The target is a histidine kinase from Actinomycetota.

Target sequence: MSSSPAVSVLVVDDQRPFRLAVRAVLRRAAGFVLAGEAETGEDALTAAARLRPDLVLMDVNLPGINGVVAGSRIQQDAPGTVVVLCSTYVRTDLPAAVADSGLDYLCKEDLAPSVLRDIWRRHGPDGPPDAPAPAPAPA

Starting minibinder sequence: MSPRERRRIARLRRRYRRRLERIARRRGPTVLFLGDAVYLVSPDDDPDGVIVIEYLDPEFERRVDALD

Predicted complex (target, then binder):
């Protein structure tokens, strides 16, 4: 008998409605669990060190240190943690700091259980396809 | 998710966006349009205060109508 361990997710966003929506998305996403929340970049660093999440959804625009800085630090400190920057920008409009960070990116309006699964398949321990996997859900 | 399902989601998001925003302003929740569903988030601390209406739910339109 085998079971896949759940993917633990830290959500970092100063907007409470978005954090609650992420909780609801995770309840709809089999194999994902909420590990914790943070509202600032500094709190995200502390939370990631304590919780050691598999996946961090990191808002770009945070009070204190911004999400690019915080996300890059988490990735440096824990290379096995997948960090995804989140904002409302579409990919063609990304600020240079986000585009150059080397971190993955998610437009918040695209968030869905299927998108979390696609992100994890790209980065997780069972995950990156060596051959064409099913395409990300194209429009 | 298939391309057909994505097109349906895009149509419903466009068709109902303004209406859902008006409903949320009158009733108090914050509306979030995410990839496959609309999330209505209560302003209070109730963890059950998030209503999720999936675009592909056959009852999507009836559930939105019930909010008016």
């Amino acid at each position: 008998m085998s079971s896949s361990p759940a993917v633990s997710v830290l959500v970092v966003d100063d907007q409470r409605p978005f954090r609650l929506a992420v909780r609801a998305v995770l309840r709809r996403a089999a194999g994902f669990v909420l590990a914790g929340e943070a509202e600032t970049g500094e709190d995200a660093l502390t939370a990631a060190a304590r919780l050691r999440p598999d996946l961090v959804l990191m808002d770009v625009n945070l009070p204190g240190i911004n999400g690019v800085v915080a996300g890059s630090r988490i990735q440096q400190d824990a290379p096995g943690t997948v960090v995804v920057l989140c904002s409302t920008y579409v990919r063609t409009d990304l600020p240079a700091a986000v585009a150059d960070s080397g971190l993955d990116y998610l437009c918040k309006e695209d968030l869905a259980p299927s998108v979390l699964r696609d992100i994890w398949r790209r980065h997780g321990p069972d995950g990156p396809p060596d051959a064409p996997a099913p395409a990300p859900a194209p429009a | 998710m298939s391309p057909r399902e994505r097109r349906r989601i895009a149509r419903l998001r466009r068709r109902y966006r303004r209406r859902l925003e008006r409903i949320a302003r009158r009733r108090g929740p914050t509306v979030l349009f995410l990839g496959d569903a609309v999330y209505l988030v209560s302003p209070d601390d109730d963890p059950d205060g998030v209503i999720v209406i999936e675009y592909l739910d056959p009852e999507f339109e009836r559930r939105v109508d019930a909010l008016d």

All structures and binding changes described here are computed predictions, not measurements.

Round 1 tests R62A, which our model estimates to boost binding. Binder position 62 lies in the second helix and makes no lasting contact with the target as either arginine or alanine, so the contacts do not explain the gain. The mutation is carried forward.

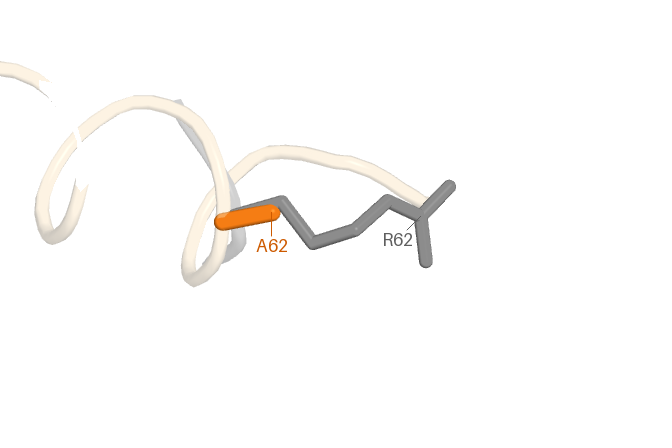
Close-up of R62A, with the old side chain in gray and the new one in orange; target residues, blue in these close-ups, are too distant to appear here. These views use one predicted model apiece and draw its polar contacts as dashes; only those that persist from model to model count as bonds in the text.

In round 2, G35N+D36L+Y39W appears, by prediction, to compromise binding severely. In the best design so far, the backbone of binder loop residue G35 hydrogen-bonds to the backbone of target E109 and L111, and binder D36 forms a salt bridge with target R28 and rests on A112. Binder Y39, in the second strand, lies against target A21, A24 and V25 and hydrogen-bonds to R28. The variant cannot be placed reliably on the target. Lost charge and added bulk are both plausible causes, and the set is discarded.

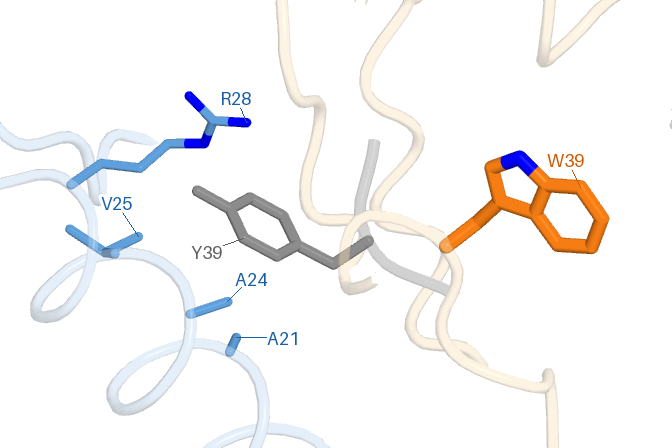
Close-up of Y39W with target A21, A24, V25 and R28.

Round 3 gives the D44V variant, whose predicted affinity is much lower than that of the best design so far. Binder D44 sits in a loop and hydrogen-bonds to target R16 through its backbone; with valine, the binding mode becomes uncertain. Since valine has the same backbone groups, the effect may be indirect, with a branched, nonpolar side chain altering the loop's shape. Aspartate stays.

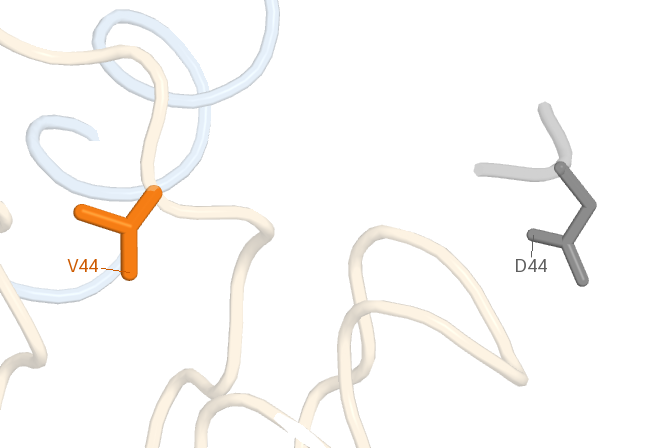
Close-up of D44V, with the variant laid onto the earlier design's pose and no target residue in range.

In round 4, one would expect the Y39F+V41Q+D44E variant to bind far more weakly than the best design so far. Phenylalanine lacks the hydroxyl that binder Y39 offers target R28. Glutamine puts a polar group where binder V41, on the same strand, covers target P17 and L20, and glutamate lengthens the side chain at binder position 44. No reliable complex emerges to separate these effects, and none of the mutations is kept.

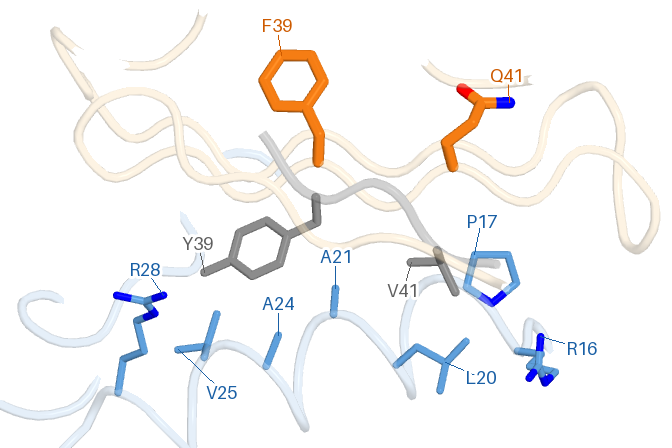
Close-up of Y39F+V41Q with target R16, P17, L20, A21, A24, V25 and R28.

For R13E+Y39K in round 5, our model estimates greatly diminished binding. Binder R13, in the first helix, only grazes target E109, whereas binder Y39 is central to the interface. Lysine would put a positive charge on a nonpolar patch beside target R28, and glutamate would bring like charge near target E109. These explanations are tentative because the variant has no dependable placement. It is dropped.

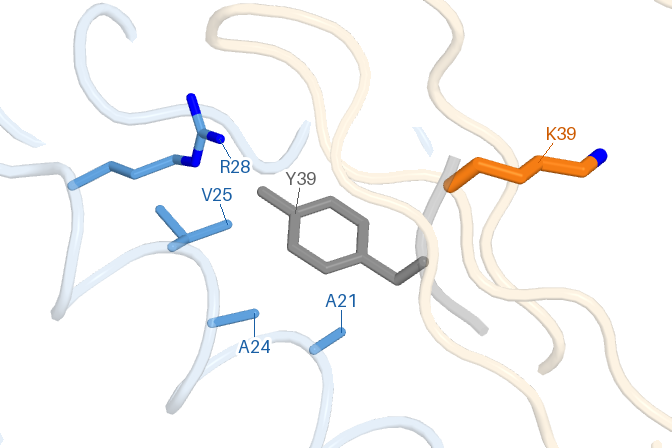
Close-up of Y39K with target A21, A24, V25 and R28.

In round 6, R8E+P29L is predicted to strengthen binding. Neither binder position, 8 in the first helix or 29 in a loop, engages the target consistently before or after. Elsewhere, binder L34 gains packing against target F18, while binder D36 loses its contact with target A112 and binder V52 its contact with target R28. A small resettling of the interface may account for the gain, but neither mutation can be credited alone. Both are carried forward.

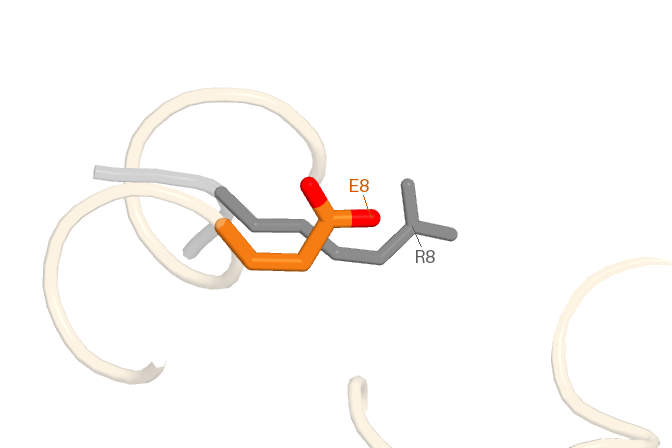
Close-up of R8E, with no target residue near enough to draw.

With P47Y in round 7, the computed affinity is seemingly about the same as that of the best design so far. The proline in this binder loop brushes target L20 and R23, and the tyrosine merely brushes target R16. The larger ring finds no substantial surface to cover, and proline is retained.

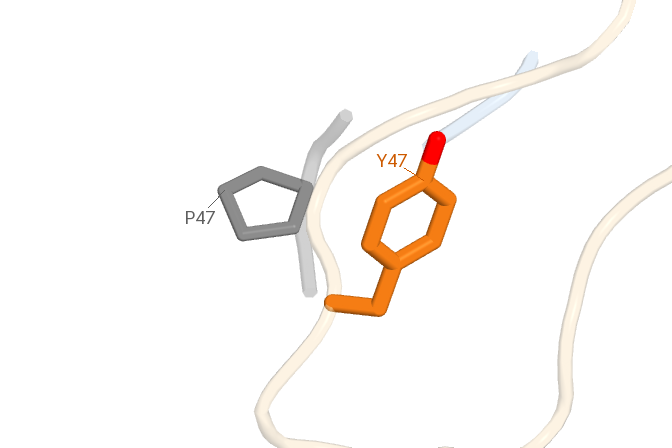
Close-up of P47Y, with the old binder laid onto the new pose and no target residue in range.

One would expect the round 8 variant, A37I+E54D, to bind much more weakly than the best design so far. Binder A37, in the second strand, lies at the edge of target R28, while binder E54, in the third, packs against that arginine and forms a salt bridge with it. Aspartate keeps the charge but has less reach, and isoleucine could crowd the site. Without a trustworthy structure for the variant, either remains a possible cause. Both are rejected.

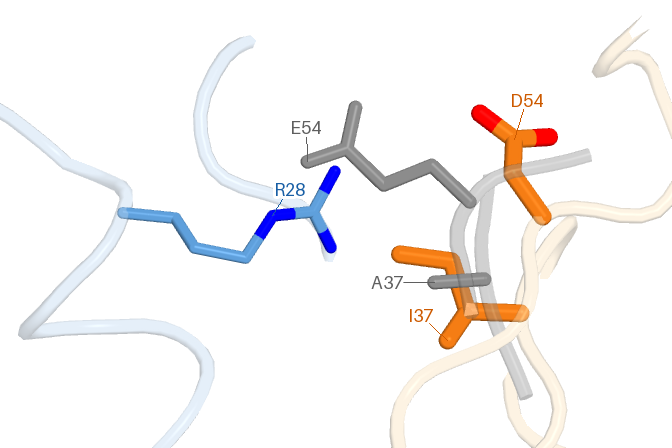
Close-up of A37I+E54D with target R28.

Round 9 introduces G35H, for which our model estimates a large loss of binding. Histidine preserves the binder loop's backbone hydrogen bonds to target E109 and L111 and adds packing on D110, A112 and V115. Binder L34 also gains contact with target L111, and the backbone of binder P43 bonds to target R16. However, binder L32, L34 and V50 lose their packing on target P17, F18 and L20, respectively. The added side chain may shift the binder off this nonpolar surface, at a cost the new contacts do not repay. Glycine stays.

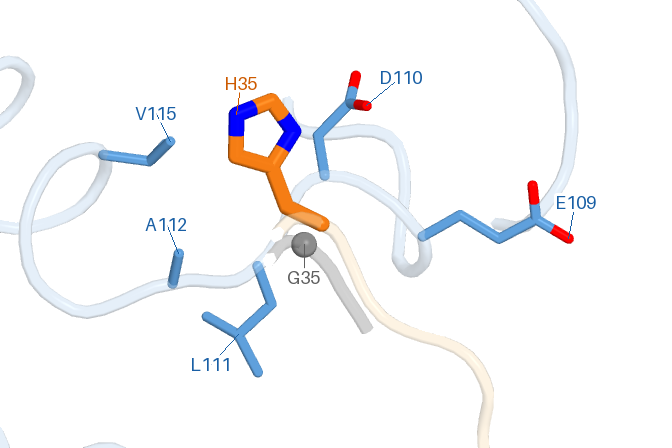
Close-up of G35H with target E109, D110, L111, A112 and V115.

In round 10, Y39F+E54Y appears to compromise predicted binding heavily. Binder F39 still covers target A21, A24 and V25 but cannot hydrogen-bond to R28. Binder Y54 packs against that arginine, with a neutral hydrogen bond replacing the salt bridge. Binder R17 gains a salt bridge to target E109 and binder L34 reaches target K108, while binder V50 leaves target A24. Weaker polar pairing with target R28 is a likely cause, and the pair is not kept.

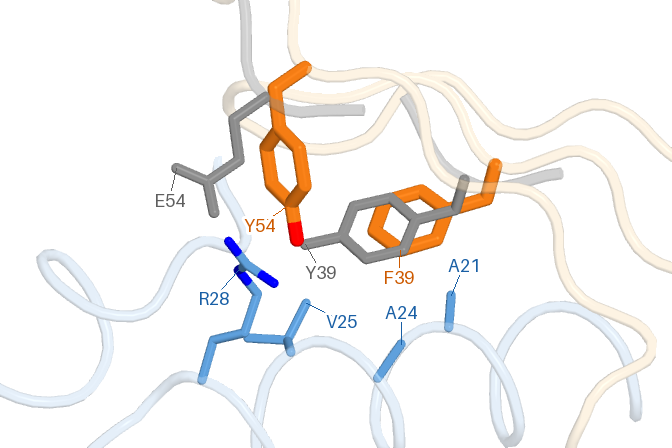
Close-up of Y39F+E54Y with target A21, A24, V25 and R28.

Round 11 yields L32N+D36Y+D45W, whose modelled affinity is far below that of the best design so far. Binder N32, in the first strand, keeps the leucine's contact with target P17 and adds a hydrogen bond to its backbone. Binder Y36 gives up the salt bridge to target R28 for packing on A112 and P113 and a backbone bond to L111. Binder W45 trades the salt bridge to target R16 for packing on R16 and L20.

Binder V52 regains contact with target R28, but three binder-to-target contacts disappear: G35 to L111, the Y39 hydrogen bond to R28, and V41 to P17. Aromatic packing seems a poor substitute for the two salt bridges, although no mutation is isolated. The set is discarded.

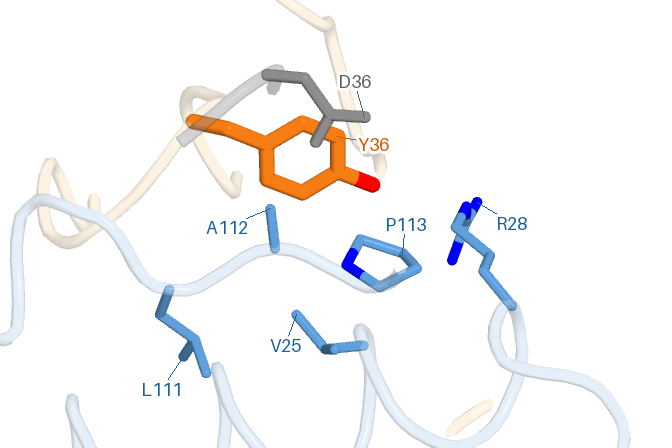
Close-up of D36Y with target V25, R28, L111, A112 and P113.

In round 12, one would expect F33H+S42E+D44Q to bind more weakly than the best design so far. Binder position 33 still skims target E109, position 42 still skims target R16 and L20, and binder Q44 keeps the backbone hydrogen bond to target R16. These unchanged contacts do not explain the decline, and the variant is set aside.

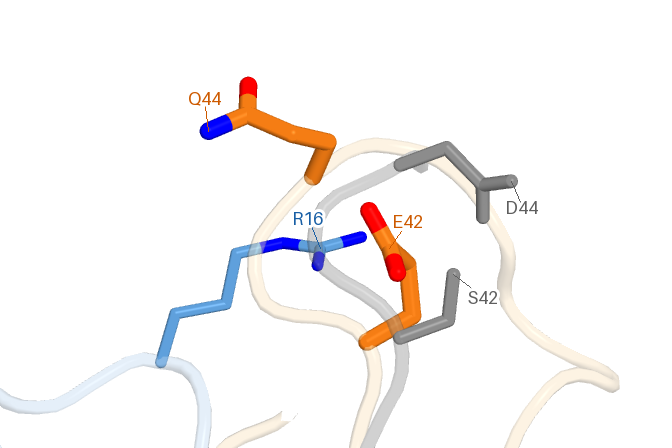
Close-up of S42E+D44Q with target R16.

For round 13, our model estimates that R18P+S42P+I53L boosts binding. Binder positions 18, in the first helix, and 53, in the third strand, stay clear of the target. In the loop, binder S42 only grazes target R16 and L20, whereas P42 hydrogen-bonds to R16 through its backbone. Binder V50 loses its contact with target A24. Proline may hold the loop in a shape suited to the arginine, but its contribution cannot be separated from the others. All three mutations are carried forward.

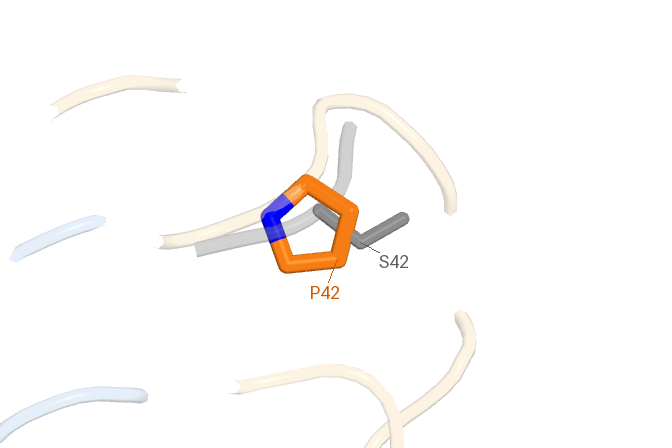
Close-up of S42P, with no target residue drawn.

In round 14, R19K+E59D appears to be neutral for predicted binding. Both mutations conserve charge, and neither binder position, 19 in the first helix or 59 in a loop, has a persistent target contact before or after. The best design so far stands.

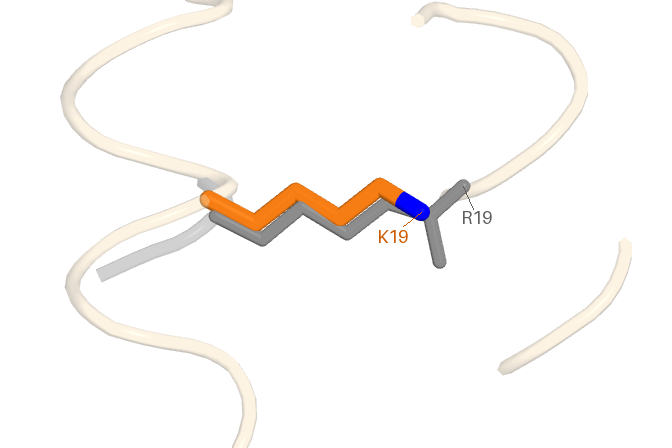
Close-up of R19K, with no target residue in range.

The round 15 variant, F33Y+L34I+E54Y, seemingly has much lower computed affinity than the best design so far. In the binder's first strand, Y33 remains marginal to target E109, and I34 keeps the contact with target F18 while adding L111. Binder Y54 again replaces the salt bridge to target R28 with a hydrogen bond, and binder Y39, though unmutated, loses its own bond to that arginine. The resemblance to round 10 points to the target R28 site as the likely cause. The mutations are dropped.

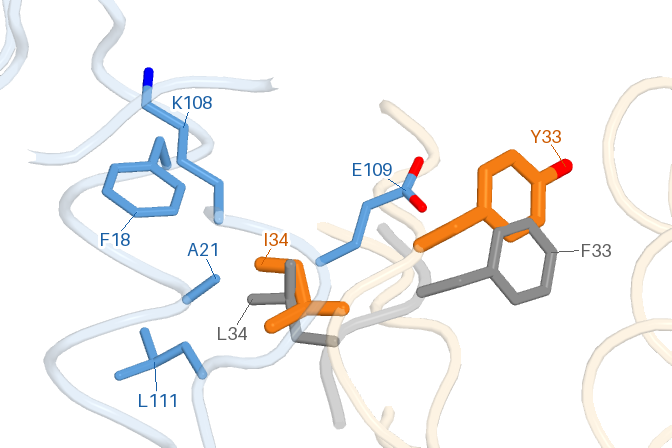
Close-up of F33Y+L34I with target F18, A21, K108, E109 and L111.

One would expect Y39F+V50L, in round 16, to bind far more weakly than the best design so far. Binder F39 again keeps the nonpolar contacts and forfeits the hydrogen bond to target R28. Binder V50, in a loop, sits against target L20, but the larger leucine makes only glancing contact with L20 and A24. A salt bridge between binder D48 and target R27 also disappears. Either mutation could be responsible, and neither is kept.

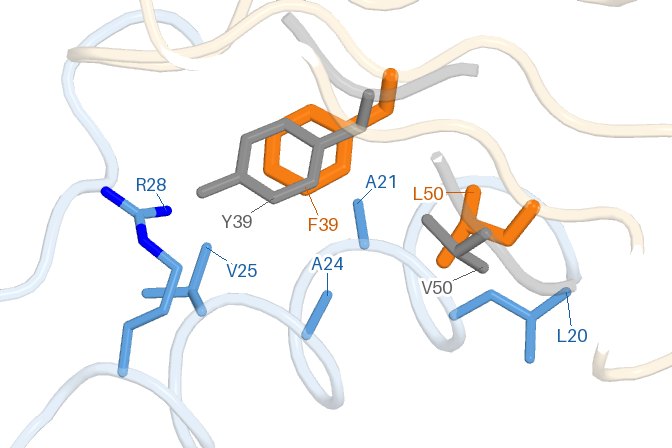
Close-up of Y39F+V50L with target L20, A21, A24, V25 and R28.

In round 17, our model estimates that D48K leaves binding essentially unchanged. The aspartate in this binder loop pairs with target R27, and the lysine makes no sustained target contact. That salt bridge therefore seems dispensable and is unlikely to explain the loss in round 16 by itself. Aspartate is retained.

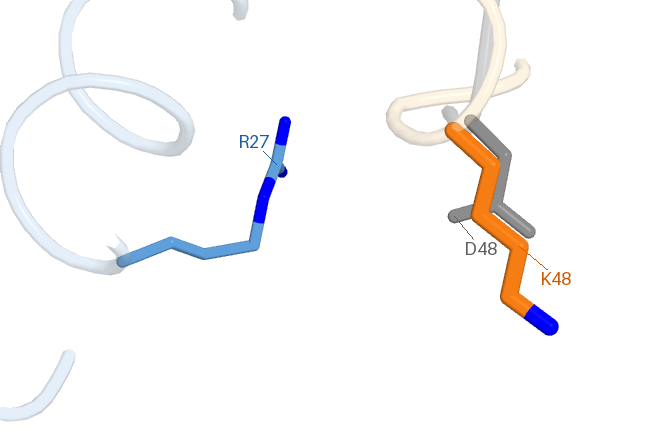
Close-up of D48K with target R27.

In round 18, T30I+A37Y+D44S is predicted to compromise binding severely. Binder position 30, in the first strand, still rests on target P17, and binder S44 keeps the backbone bond to target R16. Binder Y37 contacts target P113, where alanine only bordered R28. Binder V52 regains packing on target R28, but binder D36 and Y39 lose their polar contacts to it, and binder G35 loses its bond to target L111. The bulky tyrosine may disturb this region, though it is not tested alone. The set is rejected.

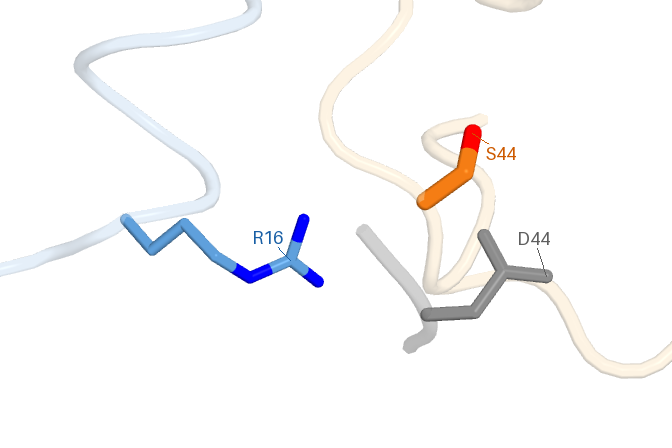
Close-up of D44S with target R16.

The best design overall comes from round 13 and carries R8E+R18P+P29L+S42P+I53L+R62A. It is predicted to bind far better than the starting design, with a confidently modelled interface.

Final sequence: MSPRERREIARLRRRYRPRLERIARRRGLTVLFLGDAVYLVPPDDDPDGVIVLEYLDPEFEARVDALD

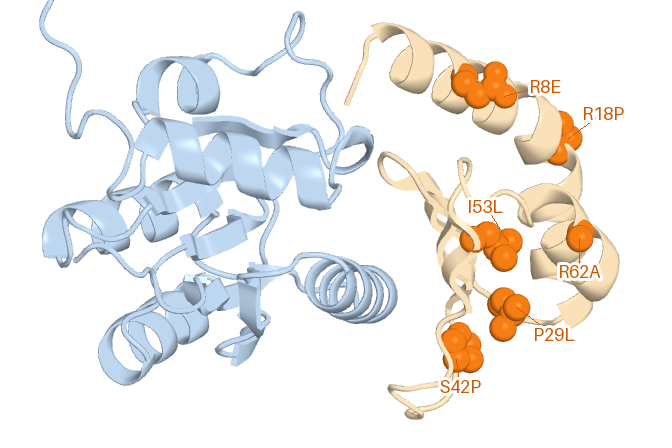
The final complex, with the target in pale blue, the binder in pale orange and side chains that differ from the start as orange spheres.

For this target, the predictions favor a binder that covers a nonpolar helical surface and pairs with the arginines flanking it. Target R28 is best served by acidic side chains at binder positions 36 and 54 and by tyrosine at 39, whose ring also covers target A21, A24 and V25. Every variant that changes one of these three is predicted to bind much more weakly, although each also carries other mutations. Binder T30, L32, L34, V41 and V50 supply modestly sized, mostly nonpolar side chains against target P17, F18 and L20.

At target R16, the favored loop combines backbone hydrogen bonds from binder P42 and D44 with a salt bridge from D45. Binder position 35 favors glycine, with its backbone bonded to target E109 and L111. Binder positions 47 and 48 tolerate the substitutions tried.

The clearest things to avoid are histidine at binder position 35 and valine at 44, each sufficient alone for a large predicted loss. Exchanging polar contacts to target R16 or R28 for aromatic bulk also fares poorly. The predicted gains all come from variants that leave the central side chains intact and alter positions at the edge of the interface or away from it.